# Changes to an antibody Fv against a KTSC domain-containing protein

The binder, an antibody Fv, covered a surface of strands, adjoining loops and a short helical stretch on a KTSC domain-containing protein from Bacillaceae. This surface mixed hydrophobic side chains with charged groups and exposed backbone.

Target sequence: MEVTELKDDYFNSIGYDDTNKQLHVRFQSGRYVIYYEVRKSEYLGLISNNQTKKFFQEEIEPAFPHDVVNE

Starting Fv: VH: EVQLVQSGAEVKKPGSSVKVSCKASGGTFRDYNISWVRQAPGQGLEWMGVIFRLSGRTNYAQKFQGRVTITADESTSTAYMELSSLRSEDTAVYYCARAEGRGIEILYWGQGTLVTVSS VL: NFMLTQPHSVSESPGKTVTISCTRSSGSIGDRMVQWYQQRPGSAPTTVIYEDDERPSGVPDRFSGSIDSSSNSASLTISGLKTEDEADYYCQSYEGGKSYRVFGGGTKLTVL

The two are predicted to dock like this:
């Protein structure tokens, strides 16, 4: 699984599992969410975005089935 | 090799409940999300819900909210779907299914369980 | 809420090619992954396409999936038709951030 550690106050890390098409989002709050059926191109679009939080909240969070693993 | 083996056919009266089991073999059961789909005679496929294995959370189709309960038992590698307040319209073949890995796509299907609801 | 519309039936001769359409009523078909299922009479469904165009192990490459954004539809194409391909075929997709899944109404393929 590819993991991108972010230096910001919102995301701790964003991981992508291409085998299972899953986006693993760990927030600075300690919340951990798995987003399902996410294409690699969508992950790459997210982590390359200058406004990563805004892109996530507008294009990822409402768009994909997900499981809140904790918190 | 992944296999999903379901419990046998059942005949139920209206107003009762049914609980169908789905035993998984092969792989690590706790990692697999399990979906349930049904098919009334001569009709198409209808999604009922999913259990997420990491959280234990469930999501149900709105049509079944309040009547369906999906659970899993790690010790026996078995998922369950219970449907309450049965009606004749609930007569169907009930399938469990899972993804190849840890996803939620429906790839591998159980053999199906016929539930007949008759008065 | 959205619907997936499939033709009720299609027919074609052995050796020929058939395309089964799956049109999404709202939201973009290309934004959500599409799966296809084959169900022979009296049997459980089997998956022939997932993630729009991927084949599970054991599914022959004469089965292919595609997406057409301009018509907002997905297609299952079966080339080199065999009599064993006679079955019901269902597409499936989902809506937004819901885990909720919607199946198309199904298409009966007759091979004559």
């Amino acid at each position: 699984m590819e993991v991108t550690e972010l230096k910001d106050d919102y995301f701790n890390s964003i991981g992508y599992d291409d085998t299972n098409k899953q986006l693993h989002v760990r927030f600075q709050s300690g919340r951990y969410v798995i987003y399902y059926e996410v294409r690699k191109s969508e992950y790459l679009g997210l982590i390359s975005n200058n406004q990563t939080k805004k892109f996530f909240q507008e294009e990822i969070e409402p768009a994909f089935p997900h499981d809140v693993v904790n918190e | 090799e992944v296999q999903l083996v379901q419990s046998g056919a059942e005949v139920k009266k209206p107003g009762s409940s049914v609980k169908v089991s789905c035993k998984a073999s092969g792989g690590t059961f706790r990692d697999y999300n399990i979906s349930w789909v049904r098919q009334a005679p001569g009709q198409g496929l209808e999604w009922m819900g999913v259990i997420f294995r990491l959280s234990g959370r469930t999501n149900y189709a709105q049509k079944f909210q309040g009547r369906v309960t999906i659970t899993a038992d790690e010790s026996t590698s078995t998922a369950y779907m219970e449907l309450s307040s049965l009606r004749s319209e609930d007569t169907a073949v009930y399938y469990c299914a899972r993804a190849e890995g840890r996803g939620i796509e429906i790839l591998y299907w159980g053999q199906g369980t016929l539930v007949t609801v008759s008065s | 809420n959205f619907m997936l519309t499939q033709p009720h039936s299609v027919s074609e001769s052995p050796g020929k090619t058939v395309t089964i359409s799956c049109t999404r009523s709202s939201g973009s078909i290309g934004d959500r992954m599409v799966q296809w299922y084959q169900q022979r009479p009296g049997s459980a469904p089997t998956t022939v396409i997932y993630e729009d165009d991927e084949r599970p192990s054991g599914v022959p490459d004469r089965f292919s999936g595609s997406i057409d954004s301009s018509s907002n539809s997905a297609s299952l194409t079966i080339s080199g038709l065999k009599t064993e391909d006679e079955a019901d075929y269902y597409c499936q997709s989902y809506e937004g951030g819901k885990s909720y899944r919607v199946f198309g109404g199904g298409t009966k393929l007759t091979v004559l």

Binder residues are marked heavy or light, and numbering runs sequentially along each chain. At the start, CDR-H2 lay against target Y36, D67 and V68, while CDR-H3 reached target N20, Q22, Y36, E37 and P65. The light chain covered target K21, E37, R39, P62, A63 and P65.

All structures and binding effects were computed, and none was measured experimentally.

## Step 1: heavy R to M at position 57, heavy R to T at position 102

The model suggested that this pair left affinity far lower than in the starting design. Heavy R57 had rested on target V68 and hydrogen-bonded to its backbone, while the backbone of heavy R102 had bonded to target N20 and Q22. Methionine cannot replace arginine's side-chain hydrogen bond, but the variant had no reliable pose to show which change mattered. Both were dropped.

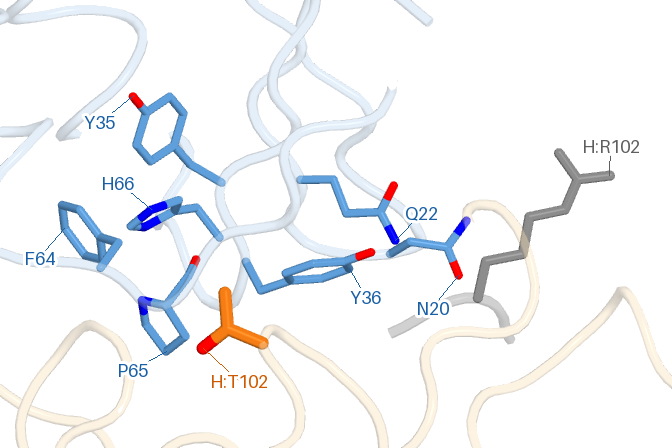
Heavy R to T at position 102, overlaid on the earlier pose, with the old side chain gray, the new one orange and target residues, including N20, Q22 and Y36, blue. Dashes in these pictures mark polar contacts in a single prediction; the discussion ignores those that don't recur across predictions.

## Step 2: heavy R to G at position 102, light G to L at position 96

In the prediction, these changes seemed to hurt binding badly, and neither was kept. Heavy R102 had bonded to target N20 and Q22 through its backbone, and light G96 had only grazed target P62 through P65. Leucine might have crowded that stretch, or glycine loosened CDR-H3, but the variant's placement was too uncertain to tell.

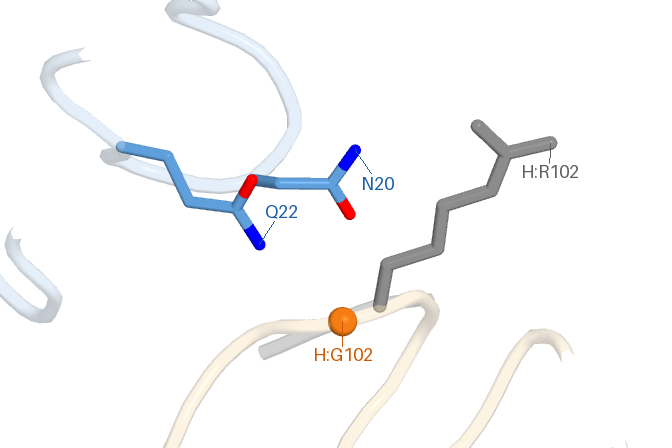
Heavy R to G at position 102, overlaid on the earlier pose beside target N20 and Q22.

## Step 3: heavy N to M at position 33, light Y to H at position 94

With these changes made, the binder was predicted to bind far worse. Heavy M33 packed on target Y36, which the asparagine had hardly reached. Light H94 kept the tyrosine's contact with target P65 but lost E37. Hydrogen bonds from heavy R102 to target Q22 and light R32 to target A63 also disappeared. The losses plausibly outweighed the new packing, and the pair was discarded.

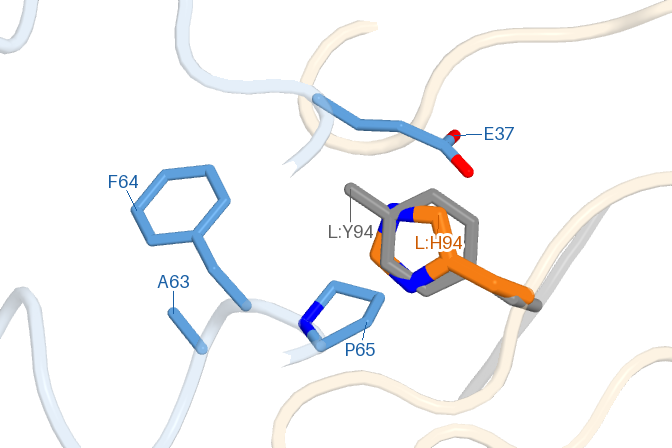
Light Y to H at position 94, with target E37, A63, F64 and P65.

## Step 4: heavy S to F at position 55, light E to D at position 51

When this pair was applied, computed binding fell sharply, so the starting design stayed. Heavy S55 had hydrogen-bonded to target D67, and light E51 had leaned on target K21. Phenylalanine replaces a small hydroxyl with a bulky ring, and aspartate shortens the reach toward the lysine. Either could have mattered, but no dependable complex emerged.

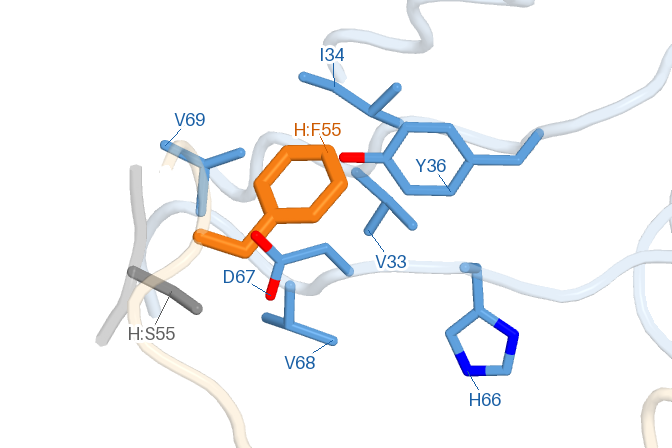
Heavy S to F at position 55, overlaid on the earlier pose near target I34, Y36, D67 and V69.

## Step 5: heavy S to T at position 55, light M to V at position 33

The model put affinity far lower after these changes, and both were dropped. Heavy T55 kept the bond to target D67 and added packing on D67 and V69. Light V33 held target E37 and R39 but lost the methionine's contact with K21. Heavy L54 also gained target V69, and light R32 a backbone bond to target R39. Valine's shorter reach may have been costly, though the contacts poorly explained so large a fall.

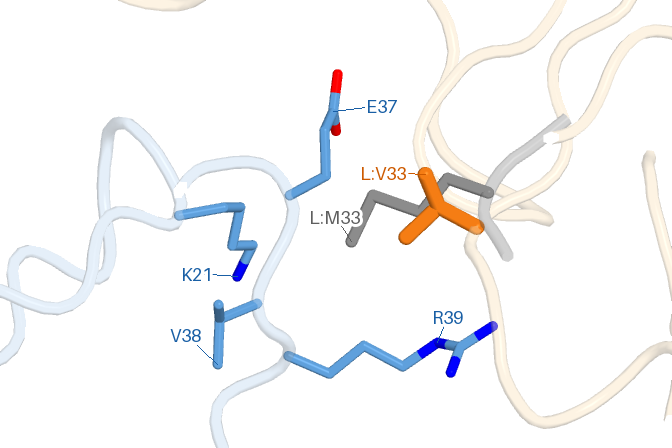
Light M to V at position 33, with target K21, E37 and R39.

## Step 6: heavy S to T at position 55, light R to K at position 32

These conservative changes seemed to hurt predicted binding severely and were not retained. Heavy S55 had bonded to target D67, and light R32 had packed on target A63 and bonded to its backbone. The variant could not be placed reliably. Threonine's part in both this loss and the previous one hinted that branching suited heavy position 55 poorly, although it was not tested alone.

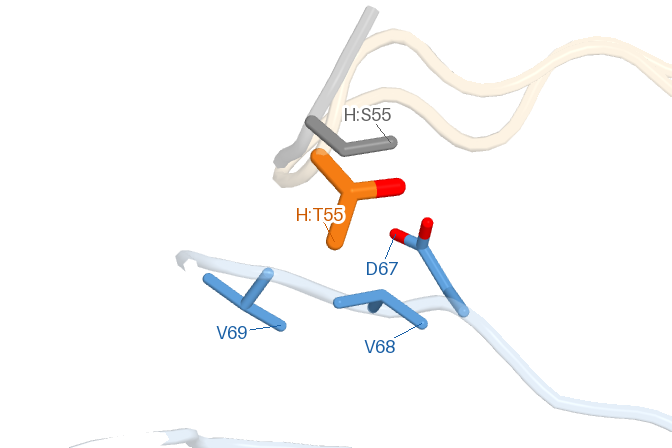
Heavy S to T at position 55, overlaid on the earlier pose beside target D67, V68 and V69.

## Step 7: heavy E to Y at position 105, light M to W at position 33

With both aromatics introduced, the binder was expected to bind worse. Heavy position 105 only brushed target E37 before and after. Light W33 covered target K21, E37 and R39 as methionine had, but light E51 lost its contact with K21, perhaps displaced by the large indole. The starting design remained the running best.

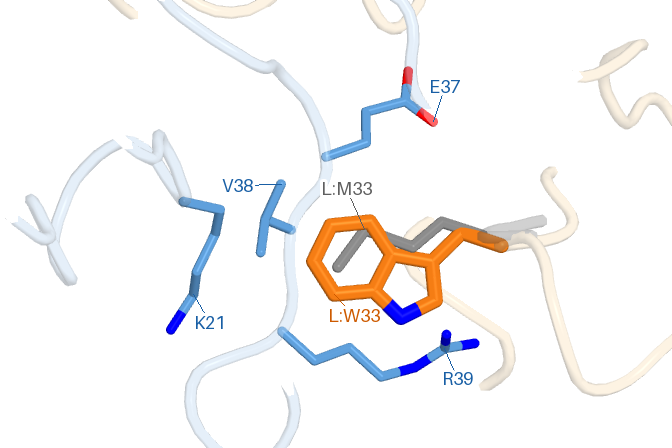
Light M to W at position 33, with target K21, E37 and R39.

## Step 8: heavy A to G at position 99, light M to F at position 33

Once these changes were applied, predicted binding went up, and the variant became the running best. Light F33 kept the contacts with target K21, E37 and R39, whose aliphatic stems can support a flat ring. Heavy position 99 had no stable target contact in either form, though glycine may have let CDR-H3 settle differently. Heavy L54 gained packing on target V69, and light G97 a backbone bond to target A63. The credit could not be divided between the changes.

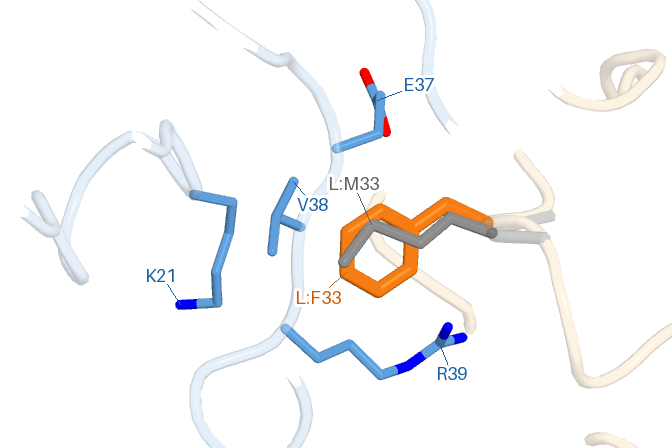
Light M to F at position 33, with target K21, E37 and R39.

## Step 9: heavy S to G at position 55, heavy I to V at position 104

The model suggested that trimming both side chains left affinity lower than in the running best. Heavy G55 bonded to target D67 only through its backbone, while heavy V104 kept target Y36 and traded P65 for E37. Heavy F52 gained target H66 and light S99 gained target P65, but light G97 lost its bond to target A63. Removing the serine hydroxyl was one plausible cost. Neither change was kept.

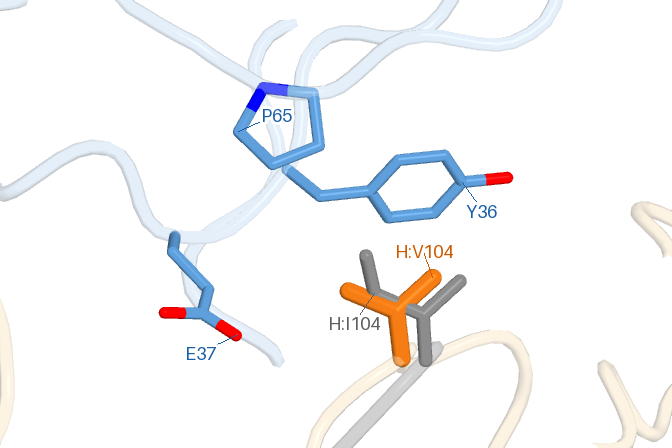
Heavy I to V at position 104, with target Y36, E37 and P65.

## Step 10: heavy F to L at position 29, heavy L to F at position 54

This pair seemed to help modelled binding and was carried forward. Heavy L54 had touched only target V69, whereas F54 spread over I34, D67 and V69 and made a backbone bond to D67. Heavy S55 added its own backbone bond to that aspartate, heavy R57 formed a salt bridge with target E71, and heavy I104 reached target E37. Heavy position 29 had no steady target contact, so the ring's broader coverage was the likelier cause, though it was not isolated.

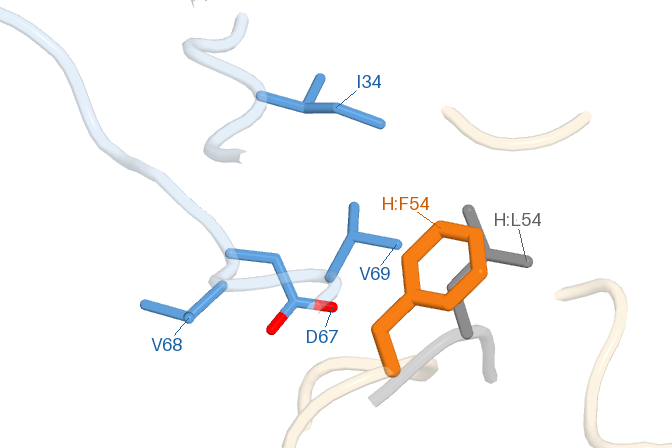
Heavy L to F at position 54, with target I34, D67 and V69.

## Step 11: heavy N to H at position 33

With this change alone, the binder was predicted to bind worse, so asparagine stayed. Heavy N33 had only skimmed target Y36 and D67, while histidine both packed on Y36 and hydrogen-bonded to it. The added contacts did not explain the loss.

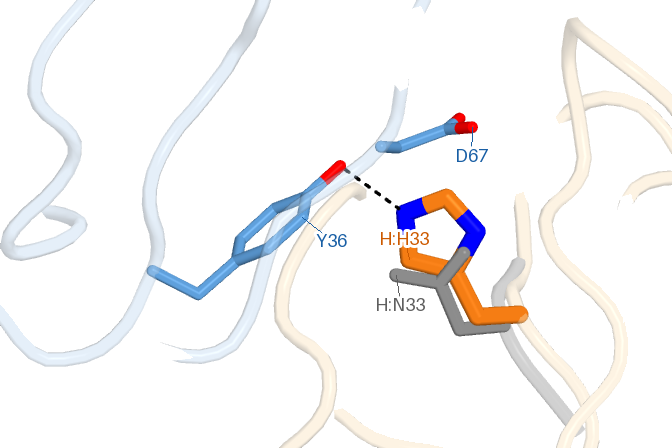
Heavy N to H at position 33, with target Y36 and D67.

## Step 12: heavy R to G at position 102

When this glycine was introduced by itself, computed binding rose, giving a new running best. The backbone bond to target Q22 passed from heavy R102 to heavy G101, leaving G102 only lightly against target Q22 and Y36. Heavy E105 gained packing on target E37, and heavy R57 lost its salt bridge to target E71. Glycine's flexibility may have eased the loop's fit. In hindsight, light L96 became the likelier problem in step 2, although the background differed.

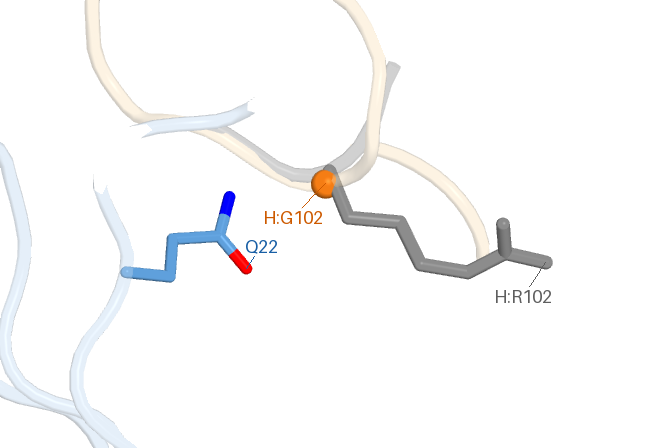
Heavy R to G at position 102, with target Q22.

## Step 13: heavy F to L at position 54, light F to M at position 33

The model suggested that restoring these starting residues lowered affinity, so both phenylalanines stayed. Heavy L54 kept only target V69, and the backbone bonds from heavy positions 53, 54 and 55 to target D67 vanished, as did a bond from heavy N33 to target Y36. Light M33 touched the same residues as the ring had. Heavy R57 regained target V68 and E71, and light R32 regained target A63, apparently without making up for the losses around D67.

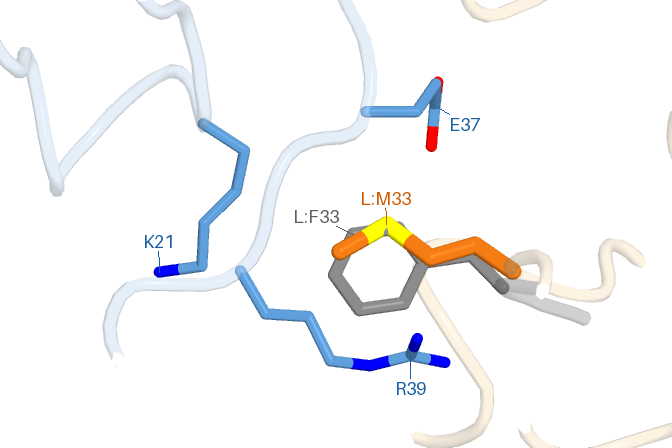
Light F to M at position 33, with target K21, E37 and R39.

## Step 14: heavy F to R at position 54

Arginine here seemed to hurt predicted binding and was dropped. It still packed on target I34 and V69 but lost the packing and backbone bond at D67. Heavy R53 and S55 also lost their backbone bonds to that aspartate, and light S99 left target P65, while heavy R57 regained target V68 and E71. This single change suggested that the ring seated CDR-H2 against the aspartate better than a flexible, positive side chain did.

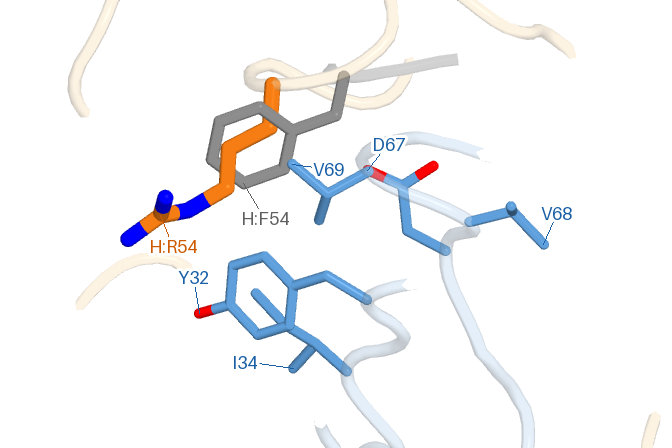
Heavy F to R at position 54, with target I34, D67 and V69.

## Step 15: heavy F to A at position 54, light F to E at position 33

With both rings replaced, the binder was expected to bind far worse, and the running best stood. No trustworthy pose resulted. Alanine was probably too small to span target I34, D67 and V69. Glutamate might have complemented target K21 and R39, but it also put negative charge where the ring had met target E37.

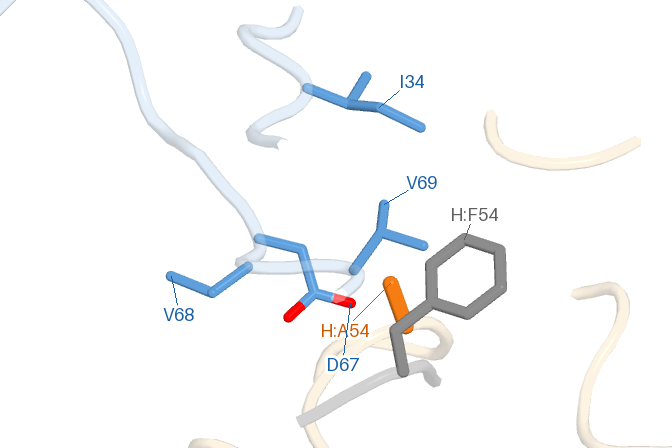
Heavy F to A at position 54, overlaid on the earlier pose beside target I34, D67 and V69.

## Step 16: heavy I to V at position 104

When this change was applied alone, modelled binding stayed about flat, and isoleucine was retained. Heavy I104 had packed on target Y36, and valine also reached E37 and P65, while heavy R57 regained its salt bridge to target E71. This tolerance pointed to heavy G55 as the likelier cost in step 9, albeit in an earlier background.

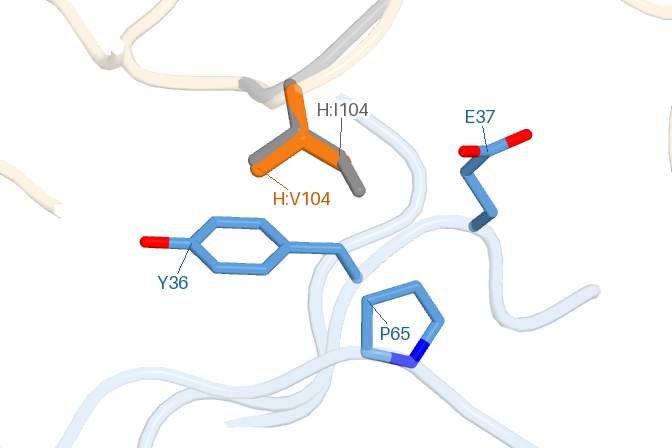
Heavy I to V at position 104, with target Y36, E37 and P65.

## Step 17: light G to Y at position 30, light G to I at position 97

The model suggested that these changes left affinity about where it was, and neither was adopted. Light Y30 kept the backbone bond to target R39 and added packing there. Light I97 exchanged the glycine's backbone bond to target P62 for packing on P62, A63 and F64, and light R32 bonded to target A63 again. The gains and the lost bond may have cancelled out.

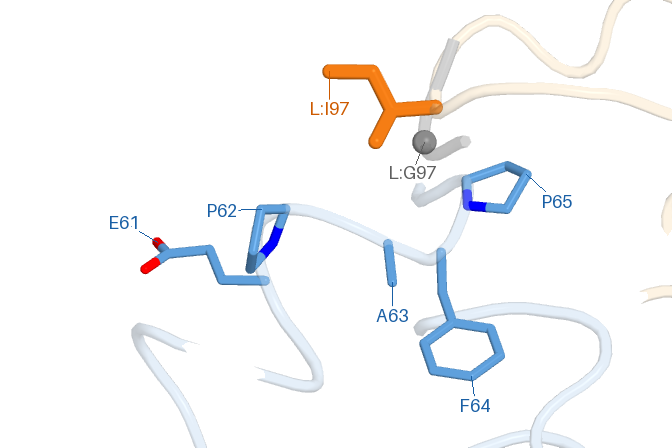
Light G to I at position 97, with target P62, A63 and F64.

## Step 18: heavy R to Y at position 53

With this change made, the binder was predicted to bind far worse, so arginine stayed. Heavy R53 had bonded to target D67 through its backbone, which alone did not explain why the side chain mattered. Arginine may have supported the loop's shape or supplied useful charge near the aspartate, but the variant's pose was too uncertain to check.

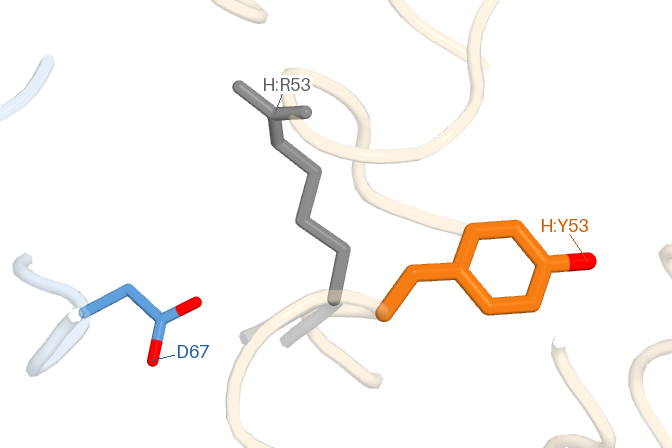
Heavy R to Y at position 53, overlaid on the earlier pose beside target D67.

## The resulting design

The overall best was the design from step 12, with a confidently modelled interface and far better predicted binding than the start. Its heavy chain carried F to L at position 29, L to F at position 54, A to G at position 99 and R to G at position 102. Its light chain carried M to F at position 33.

Final Fv: VH: EVQLVQSGAEVKKPGSSVKVSCKASGGTLRDYNISWVRQAPGQGLEWMGVIFRFSGRTNYAQKFQGRVTITADESTSTAYMELSSLRSEDTAVYYCARGEGGGIEILYWGQGTLVTVSS VL: NFMLTQPHSVSESPGKTVTISCTRSSGSIGDRFVQWYQQRPGSAPTTVIYEDDERPSGVPDRFSGSIDSSSNSASLTISGLKTEDEADYYCQSYEGGKSYRVFGGGTKLTVL

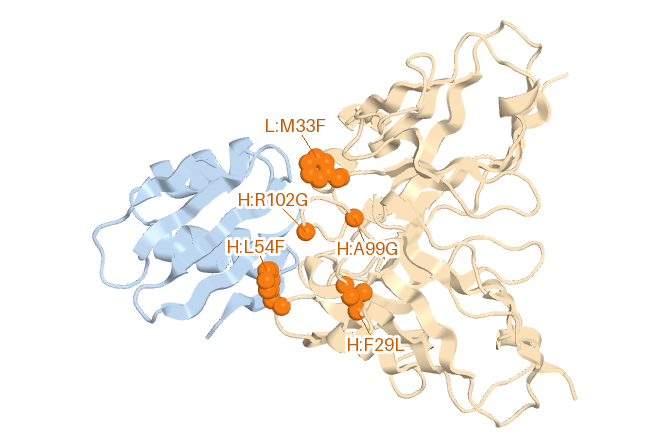
The whole final complex, with the target pale blue, the binder pale orange and side chains that differ from the start as orange spheres.

## What the target wanted from a binder

The predictions favored a CDR-H2 that surrounded target D67 with hydrogen bonds from the backbone of heavy positions 53 to 55 and the small hydroxyl of heavy S55. Aromatic rings flanked this site, with heavy F54 on target I34 and V69 and heavy F52 on target Y36 and H66. Near target Y36, they favored a small polar asparagine at heavy position 33 and accepted isoleucine or valine at heavy position 104. Glycine at heavy position 102 suited the loop beside target Q22.

On the light chain, the favored design laid F33 across target K21, E37 and R39, although that position was only ever changed alongside another. Around it, light D52 and R101 formed salt bridges with target R39 and E37 respectively, and light Y94 packed on target E37 and P65.

The predictions argued against histidine at heavy position 33, tyrosine at heavy position 53 and arginine at heavy position 54. Paired changes also cautioned, less directly, against replacing heavy S55 or light Y94, adding bulk at light G96, or putting valine, tryptophan or glutamate at light position 33. Extra contacts alone were an unreliable guide to better predicted binding.